# Substitutions in a minibinder against RecX

The binder covered a largely helical surface of the regulatory protein RecX from a Bacteroidales bacterium, where exposed aromatic and aliphatic side chains lay among lysines, arginines and glutamines. The starting design was a 77-residue minibinder with three helices and a tail rich in aspartate and phenylalanine. All structures and binding outcomes below were computed, so they are plausible estimates rather than measurements.

Target sequence: MDPKILEKITKYCVIQERCKYEVINKLKVYKVNIDDIDKYIIYLEQNNFLNEDRYTELFIRSKINQNQWGPIKIKFALYQKNIPAPLINKHFANYDENFFKQKIYDYLKKHQIVIEKLSYQEKIYWARHLLQKGYDSDMISEILF

Starting binder sequence: MSARELFDAAEREAEQAGPEDQEQLARLFERAMYNAAKAALERFARGGSPEDARFLREFFADDDDDFDFDFDFDDDR

The predicted pose of the binder on its target:
Amino acid sequence: MDPKILEKITKYCVIQERCKYEVINKLKVYKVNIDDIDKYIIYLEQNNFLNEDRYTELFIRSKINQNQWGPIKIKFALYQKNIPAPLINKHFANYDENFFKQKIYDYLKKHQIVIEKLSYQEKIYWARHLLQKGYDSDMISEILF
Amino acid sequence: MSARELFDAAEREAEQAGPEDQEQLARLFERAMYNAAKAALERFARGGSPEDARFLREFFADDDDDFDFDFDFDDDR
């Protein structure tokens, strides 16, 4: 392994939690031969600079709390990063239906919404907005209709 | 059909419905939009098609909080 590249990719992982997909793409930017990429990945994993389980847990928690994303939007982003469904489902199991219903209520309250005062057209608007945030249709309907 | 076209069709149908039907139609369209997104997500998880990715990107568009911060100190000179 090239010591300069190893230092650069290690710093890349230390400054921010990374997934394997991001590290592989960064190594390609560094012009690392495709046959050598696995050596860097093994090193980073063995030294805990790279951990897909840790990345996935943090990503889910961060997107829920900082971005108010619902499950579908979070899962799409994780699939784009090549995180496998079993790992995603493992960490989503920490959040039950009532948790996400409360997040919908919190989001509406953040926007000064009193559900009982919404007109029909306002309910349509907020339902679509929550769908676009990635929340489940059954939860949205239970809360707004 | 694109996510944009799906949303636009739902708006047109809701606007044309009578007052008593509008809530029922809105709930049906909400479920249809969700089912389309969920189906696209399941297909994407199995094989990552560009069409499903494009649909989902359009479906989840227009969120000011969608930036992923990427702290990368590039030292290329």

Each trial altered the current lead, initially the starting design, and was compared with it. A variant became the lead only if it was predicted to bind better.

## Trial 1: D66S

Asp66, in the binder's tail, lay against and hydrogen-bonded to target Trp69 and formed a salt bridge with Lys73. All told, the D66S variant was predicted to bind about as well as the current lead. The shorter, uncharged serine kept no lasting contact, suggesting that the aspartate's interactions contributed little.

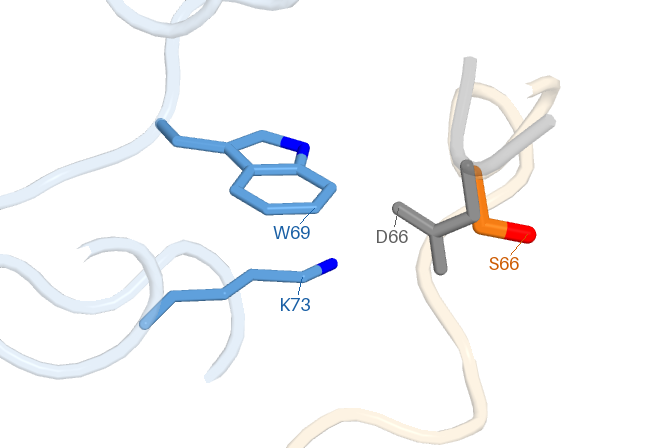
D66S beside target Trp69 and Lys73, with the old side chain in gray, the new one in orange and target residues in blue. Each close-up shows one of several predicted models, with close polar atoms joined by dashes; the discussion ignores those that don't recur across predictions.

## Trial 2: F71H

Tail residue Phe71 touched target Ile15, and its backbone hydrogen-bonded to Gln16 and Arg18. In predicted binding, F71H roughly matched the current lead. His71 had no stable contact, the pose shifted, and binder residues 59, 65 and 66 lost hydrogen bonds. The tail appeared to be only loosely held.

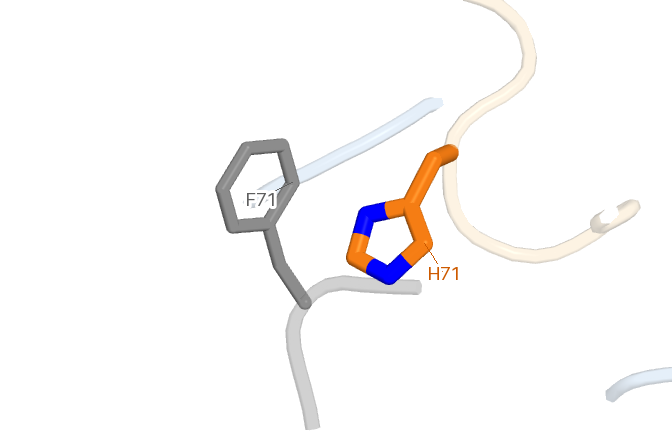
F71H with the old binder overlaid on the new pose and no target residue near enough to draw.

## Trial 3: A10K+M33V+D72E

Binder Ala10 in helix 1 grazed target Arg128, Met33 in helix 2 rested on Leu131, and Asp72 in the tail touched Tyr12 and paired with Lys26. Predicted binding after A10K+M33V+D72E was much weaker. None of the new residues held a contact, and several polar links elsewhere disappeared, although binder Asp8 gained a salt bridge to Arg128. Valine may have been too short to reach Leu131, or lysine repelled by Arg128, but the effects were not separated.

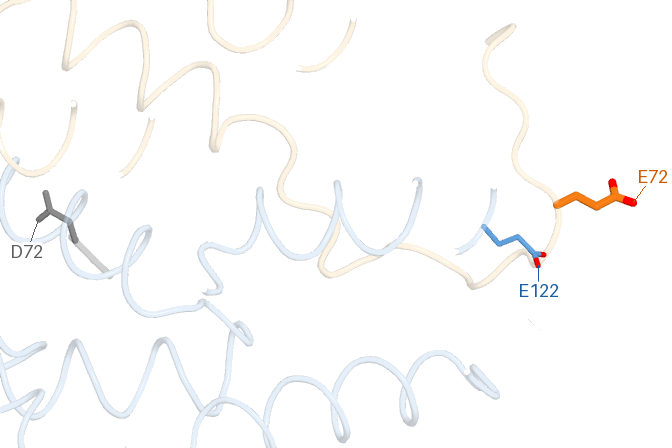
D72E near target Glu122, with the old binder overlaid on the new pose.

## Trial 4: E11D+Q22L+F60Y

Binder Glu11 in helix 1 formed a salt bridge with target Arg128, and Gln22 in helix 2 lay against Tyr120. Phe60 in helix 3 sat among Ile72, Lys73, Phe76, Gln132 and Gly134. E11D+Q22L+F60Y rendered the modelled binder far less sticky toward the target. The complex could not be placed reliably, leaving no new contacts to interpret. An added hydroxyl might have crowded the site around position 60, though either other substitution could have been responsible.

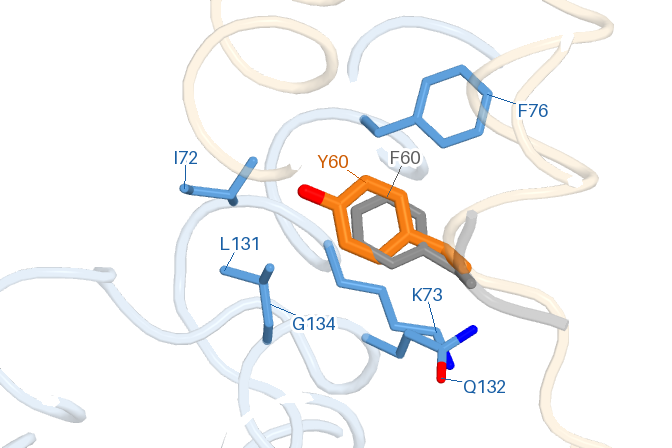
F60Y among target Ile72, Lys73, Phe76, Leu131, Gln132 and Gly134.

## Trial 5: Q22R

Binder Gln22, near the start of helix 2, contacted target Tyr120. Overall, the Q22R variant was predicted to bind more strongly, and it became the current lead. Arg22 still lay against Tyr120 and added a hydrogen bond to it through its own backbone. Arginine's long chain and flat, charged end suit an aromatic neighbour and may have seated this end of the helix better. That apparently outweighed losses elsewhere, including the salt bridge from binder Asp63 to target Lys73.

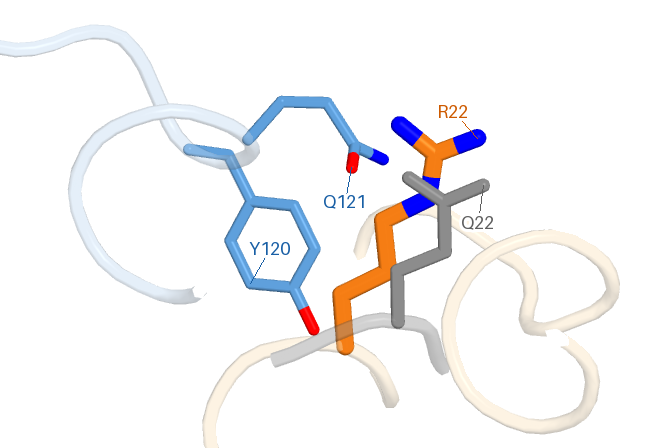
Q22R beside target Tyr120 and Gln121.

## Trial 6: R57Y

Arg57 in binder helix 3 rested against target Phe76. R57Y underperformed the current lead in predicted binding. Tyr57 kept the Phe76 contact and also touched and hydrogen-bonded to Gln80, while binder Asp66 lost its hydrogen bond to Trp69. Since D66S had removed that bond without evident cost, the contacts did not explain the decline.

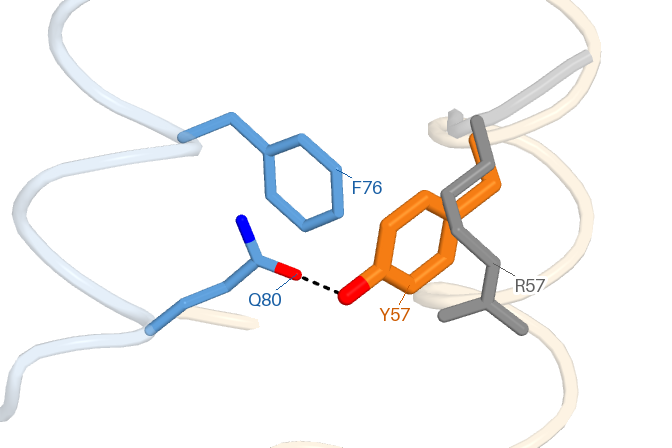
R57Y beside target Phe76 and Gln80.

## Trial 7: L41M

Leu41 in binder helix 2 nestled among target Ile72, Lys75, Phe76 and Tyr79. Binding after L41M was predicted to be much weaker. No dependable binding arrangement emerged. Both side chains are hydrophobic, so the site probably depended on shape, with compact, branched leucine fitting where the longer, more flexible methionine did not.

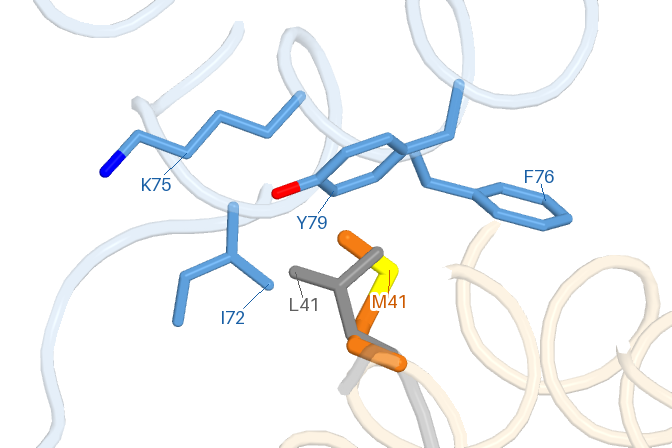
L41M among target Ile72, Lys75, Phe76 and Tyr79.

## Trial 8: E15L

Glu15 in binder helix 1 made only glancing contact with target Gln121. E15L made the binder stickier in the prediction and was carried forward with Q22R. Leu15 lay against Tyr120 and Gln121, while binder Glu11 reached Ile124 and the backbone of Ala14 hydrogen-bonded to Tyr120. Replacing a little-used charge with a nonpolar side chain probably let helix 1 settle onto this patch.

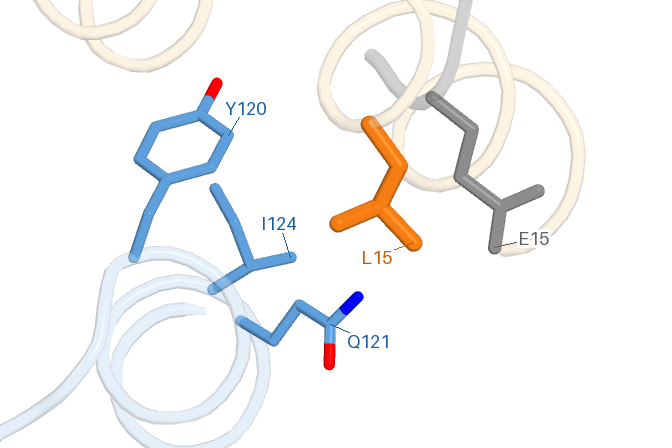
E15L beside target Tyr120, Gln121 and Ile124.

## Trial 9: F71I

In the current lead, tail residue Phe71 made backbone hydrogen bonds to target Gln16 and Arg18. On balance, the F71I variant was expected to bind no differently. Ile71 preserved those bonds, which need no particular side chain, and added a contact with Ile15 that brought no apparent benefit.

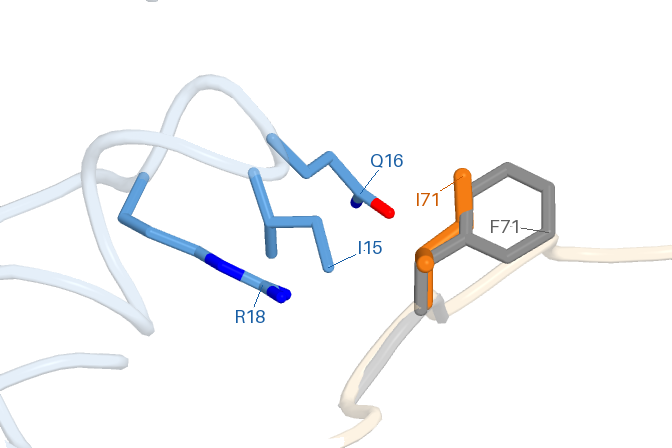
F71I beside target Ile15, Gln16 and Arg18.

## Trial 10: F71E

This substitution put a negative charge in place of binder Phe71, whose backbone bonded to target Gln16 and Arg18. F71E stood about level with the current lead in predicted binding. Glu71 found no steady partner, and tail residues 65, 66 and 68 lost polar links to the target. Those links therefore seemed dispensable too.

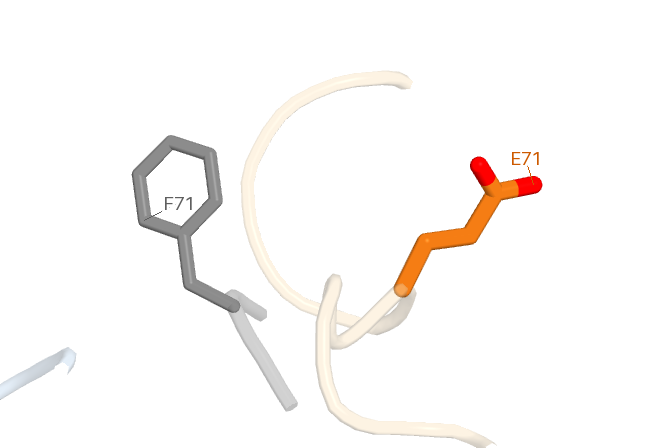
F71E with the old binder overlaid on the new pose and no target residue within drawing range.

## Trial 11: F71H

Histidine again replaced binder Phe71 and its backbone links to target Gln16 and Arg18, now alongside Q22R and E15L. Predicted binding after F71H was about the same. His71 made no persistent contact, and tail residues 65, 68 and 70 lost polar interactions. With aromatic, aliphatic and charged residues all tolerated, position 71 appeared to matter little.

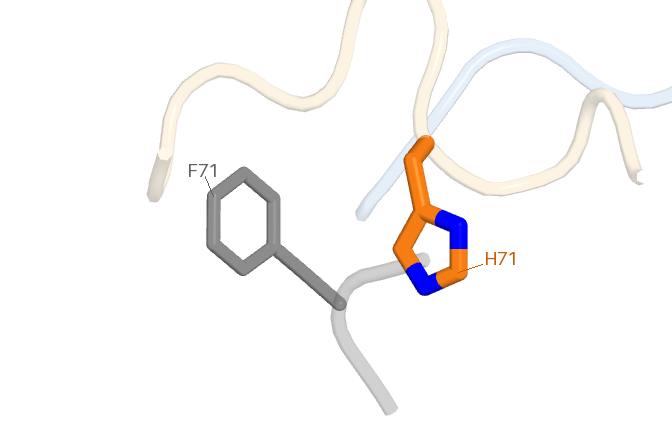
F71H with the old binder overlaid on the new pose and no target residue close enough to show.

## Trial 12: A14F

Ala14 in binder helix 1 hydrogen-bonded to target Tyr120 through its backbone. A14F left the modelled binder far less sticky. Phe14 touched Ile124, but the Tyr120 bond was gone, and binder Phe7, Asp8 and Glu11 lost contacts with Leu131, Arg128 and Ile124, respectively. The bulky ring probably pushed helix 1 out of place, which gains at binder Glu30 and Phe59 did not offset.

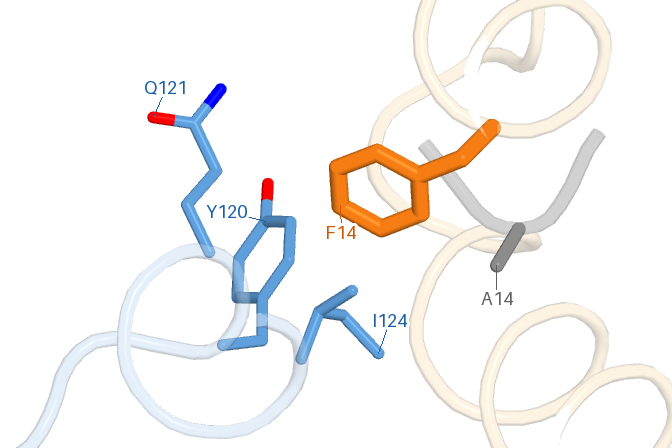
A14F beside target Tyr120, Gln121 and Ile124.

## Trial 13: D72Y

Tail residue Asp72 touched target Tyr12 and formed a salt bridge with Lys26. All told, the D72Y variant was predicted to bind much like the current lead. Tyr72 held no contact. Binder Leu15 and Phe29 gained contacts around Ile124, while Glu23 and Arg27 lost theirs with Phe145. The salt bridge seemed unnecessary, making its loss an unlikely cause of the decline in trial 3.

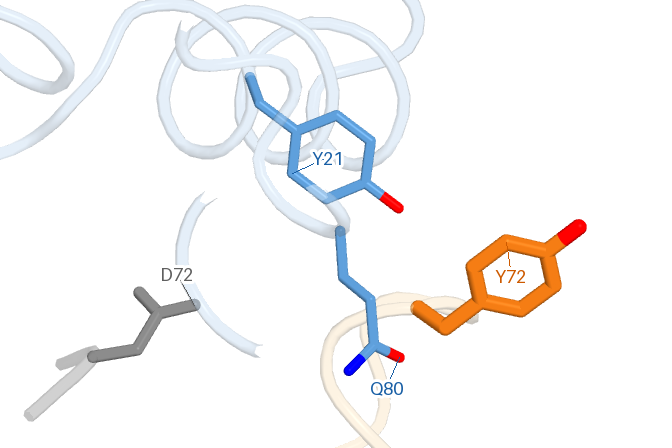
D72Y with target Tyr21 and Gln80, the old binder overlaid on the new pose.

## Trial 14: A26L+E30I+A53Y

In binder helix 2, Ala26 touched target Tyr120 and Phe145, while Glu30 lay against Ala127, Leu131 and Phe145 and hydrogen-bonded to Ser141. Ala53 in helix 3 just brushed Phe76. A26L+E30I+A53Y outperformed the current lead in predicted binding, and all three substitutions were retained.

Leu26 extended its reach to Lys123 and Ile124, Ile30 met Ala127, Ser137 and Ile140, and Tyr53 lay against Phe76 and Gln80. Binder Leu15 moved from Tyr120 to Ile124, and Arg27 lost its hydrogen bond to the backbone of Phe145. Fuller coverage of nonpolar surface and removal of a charge from a greasy site were plausible reasons, but no substitution could be credited individually.

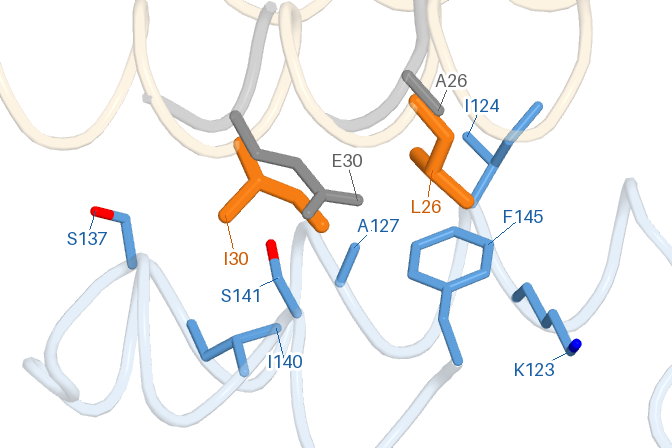
E30I and A26L among target Lys123, Ile124, Ala127, Ser137, Ile140, Ser141 and Phe145.

## Trial 15: R4N

Arg4, near the start of binder helix 1, only skimmed target Arg128. Binding after R4N was computed to be essentially unchanged. Asn4 hydrogen-bonded to Arg128, and binder Phe29 gained contact with Ala127. A hydrogen bond at the rim of the interface probably competed with water and added little.

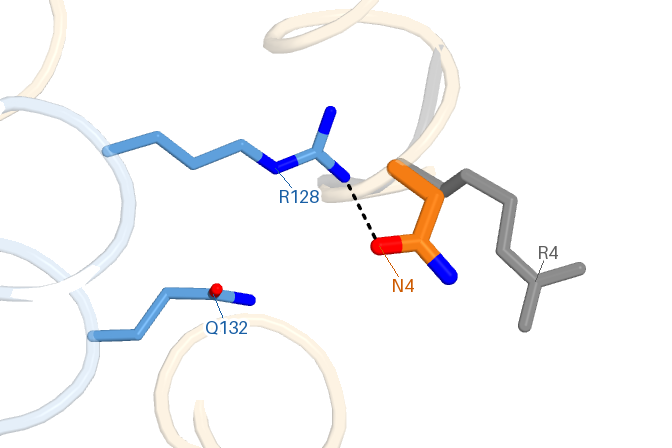
R4N beside target Arg128 and Gln132.

## Trial 16: Y34H

Tyr34 in binder helix 2 touched target Ile72, Asp136 and Ser137 and hydrogen-bonded to Asp136. Y34H made the binder neither more nor less sticky in the prediction. His34 lost Ile72 but stayed against Asp136 and Ser137, hydrogen-bonding to the latter's backbone, while binder Phe29 reached Ala127 and Leu131. A smaller polar ring appeared able to do much the same job.

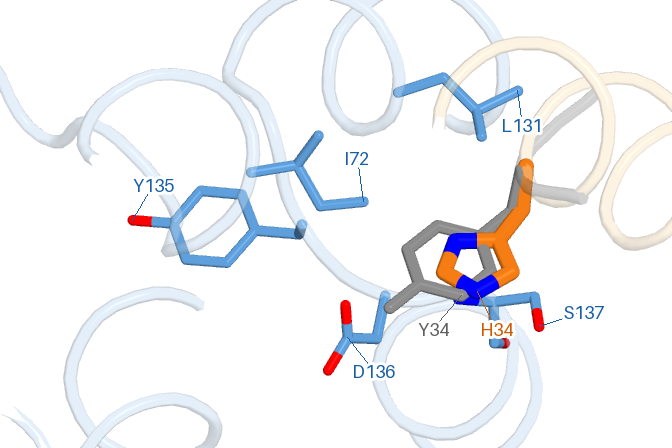
Y34H among target Ile72, Leu131, Tyr135, Asp136 and Ser137.

## Trial 17: F7D

Phe7 in binder helix 1 lay across target Arg128, Leu131 and Gln132. Overall, the F7D variant was predicted to bind more weakly. Asp7 formed a salt bridge with Arg128, but binder Asp8 lost its own, and Ala14 lost contact with Tyr120 and Ile124. Despite new contacts from helix 2, exchanging one salt bridge for another probably could not replace the ring's broad nonpolar contact.

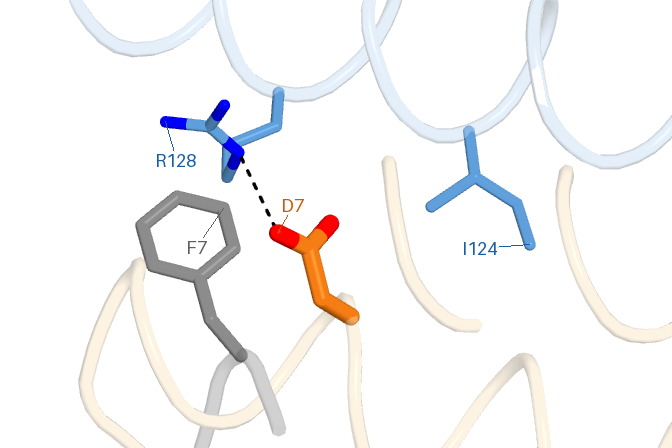
F7D with target Ile124 and Arg128, the old binder overlaid on the new pose.

## Trial 18: R4K

Binder Arg4 made marginal contact with target Arg128. In predicted binding, R4K was on a par with the current lead. Lys4 did not engage the target consistently. Together with R4N, this suggested a peripheral position at which positive charge neither helped nor hurt.

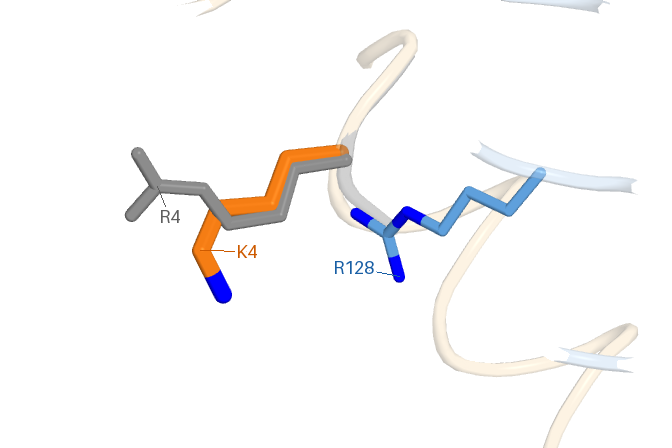
R4K beside target Arg128.

## Trial 19: F73Y+D75F+D76R

In the binder's tail, Phe73 brushed target Ile15, Asp75 had no regular partner, and Asp76 grazed Lys26. Predicted binding after F73Y+D75F+D76R was about the same. The backbone of Tyr73 hydrogen-bonded to Gln16, Phe75 lay against target Tyr55, Leu58, Phe59 and Ser62, and Arg76 lightly touched Glu17. Even this new hydrophobic contact brought no net gain, perhaps because a flexible tail is costly to fix in place.

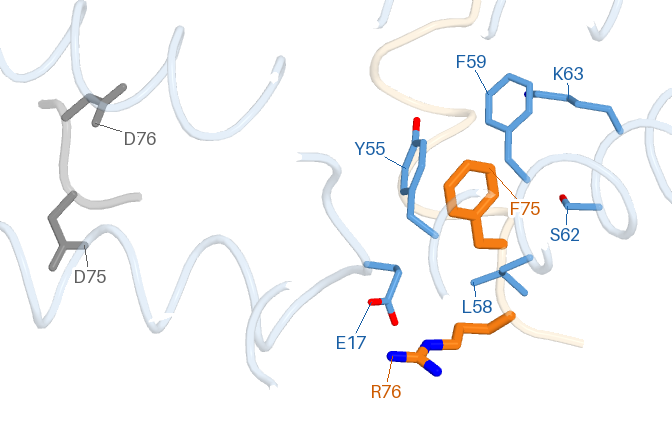
D75F and D76R with target Glu17, Tyr55, Leu58, Phe59, Ser62 and Lys63, the old binder overlaid on the new pose.

## The resulting design

The best design was the lead from trial 14, carrying E15L+Q22R+A26L+E30I+A53Y. It was predicted to bind far better than the starting design, through a confidently modelled interface formed by its three helices.

Final binder sequence: MSARELFDAAEREALQAGPEDREQLLRLFIRAMYNAAKAALERFARGGSPEDYRFLREFFADDDDDFDFDFDFDDDR

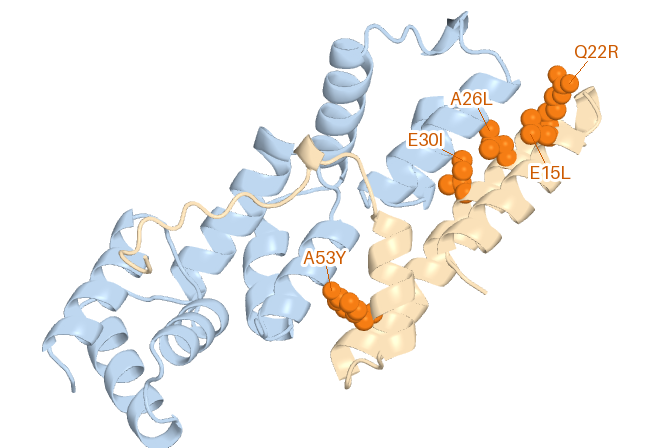
The whole final complex, with the target in pale blue, the binder in pale orange and side chains that differ from the start as orange spheres.

## What the target wanted from a binder

The predictions favored close, largely nonpolar coverage of two target patches. On the patch running from Tyr120 through Ile124 and Leu131 to Phe145, they favored an aromatic ring at binder position 7, a small residue at 14, leucine at 15 and arginine at 22. Leu26 and Ile30 also appeared to suit this surface, though they were tested only together with Tyr53. Binder Asp8 and Glu11 supplied negative charge to target Arg128, and position 34 accepted either tyrosine or histidine beside Asp136.

On the patch formed by target Ile72, Phe76, Tyr79 and Gln80, the predictions favored leucine at binder position 41, with Phe44, Tyr53, Leu56 and Phe60 lying around it, and arginine over tyrosine at 57. Binder Glu11, Met33 and Phe60 were changed only within combinations predicted to bind much more weakly, so keeping them was the cautious choice.

The predictions argued against bulk at position 14, aspartate in place of the ring at 7, and even the conservative change to methionine at 41. Substitutions confined to position 4 or the tail made little difference, whether they added contacts or removed them.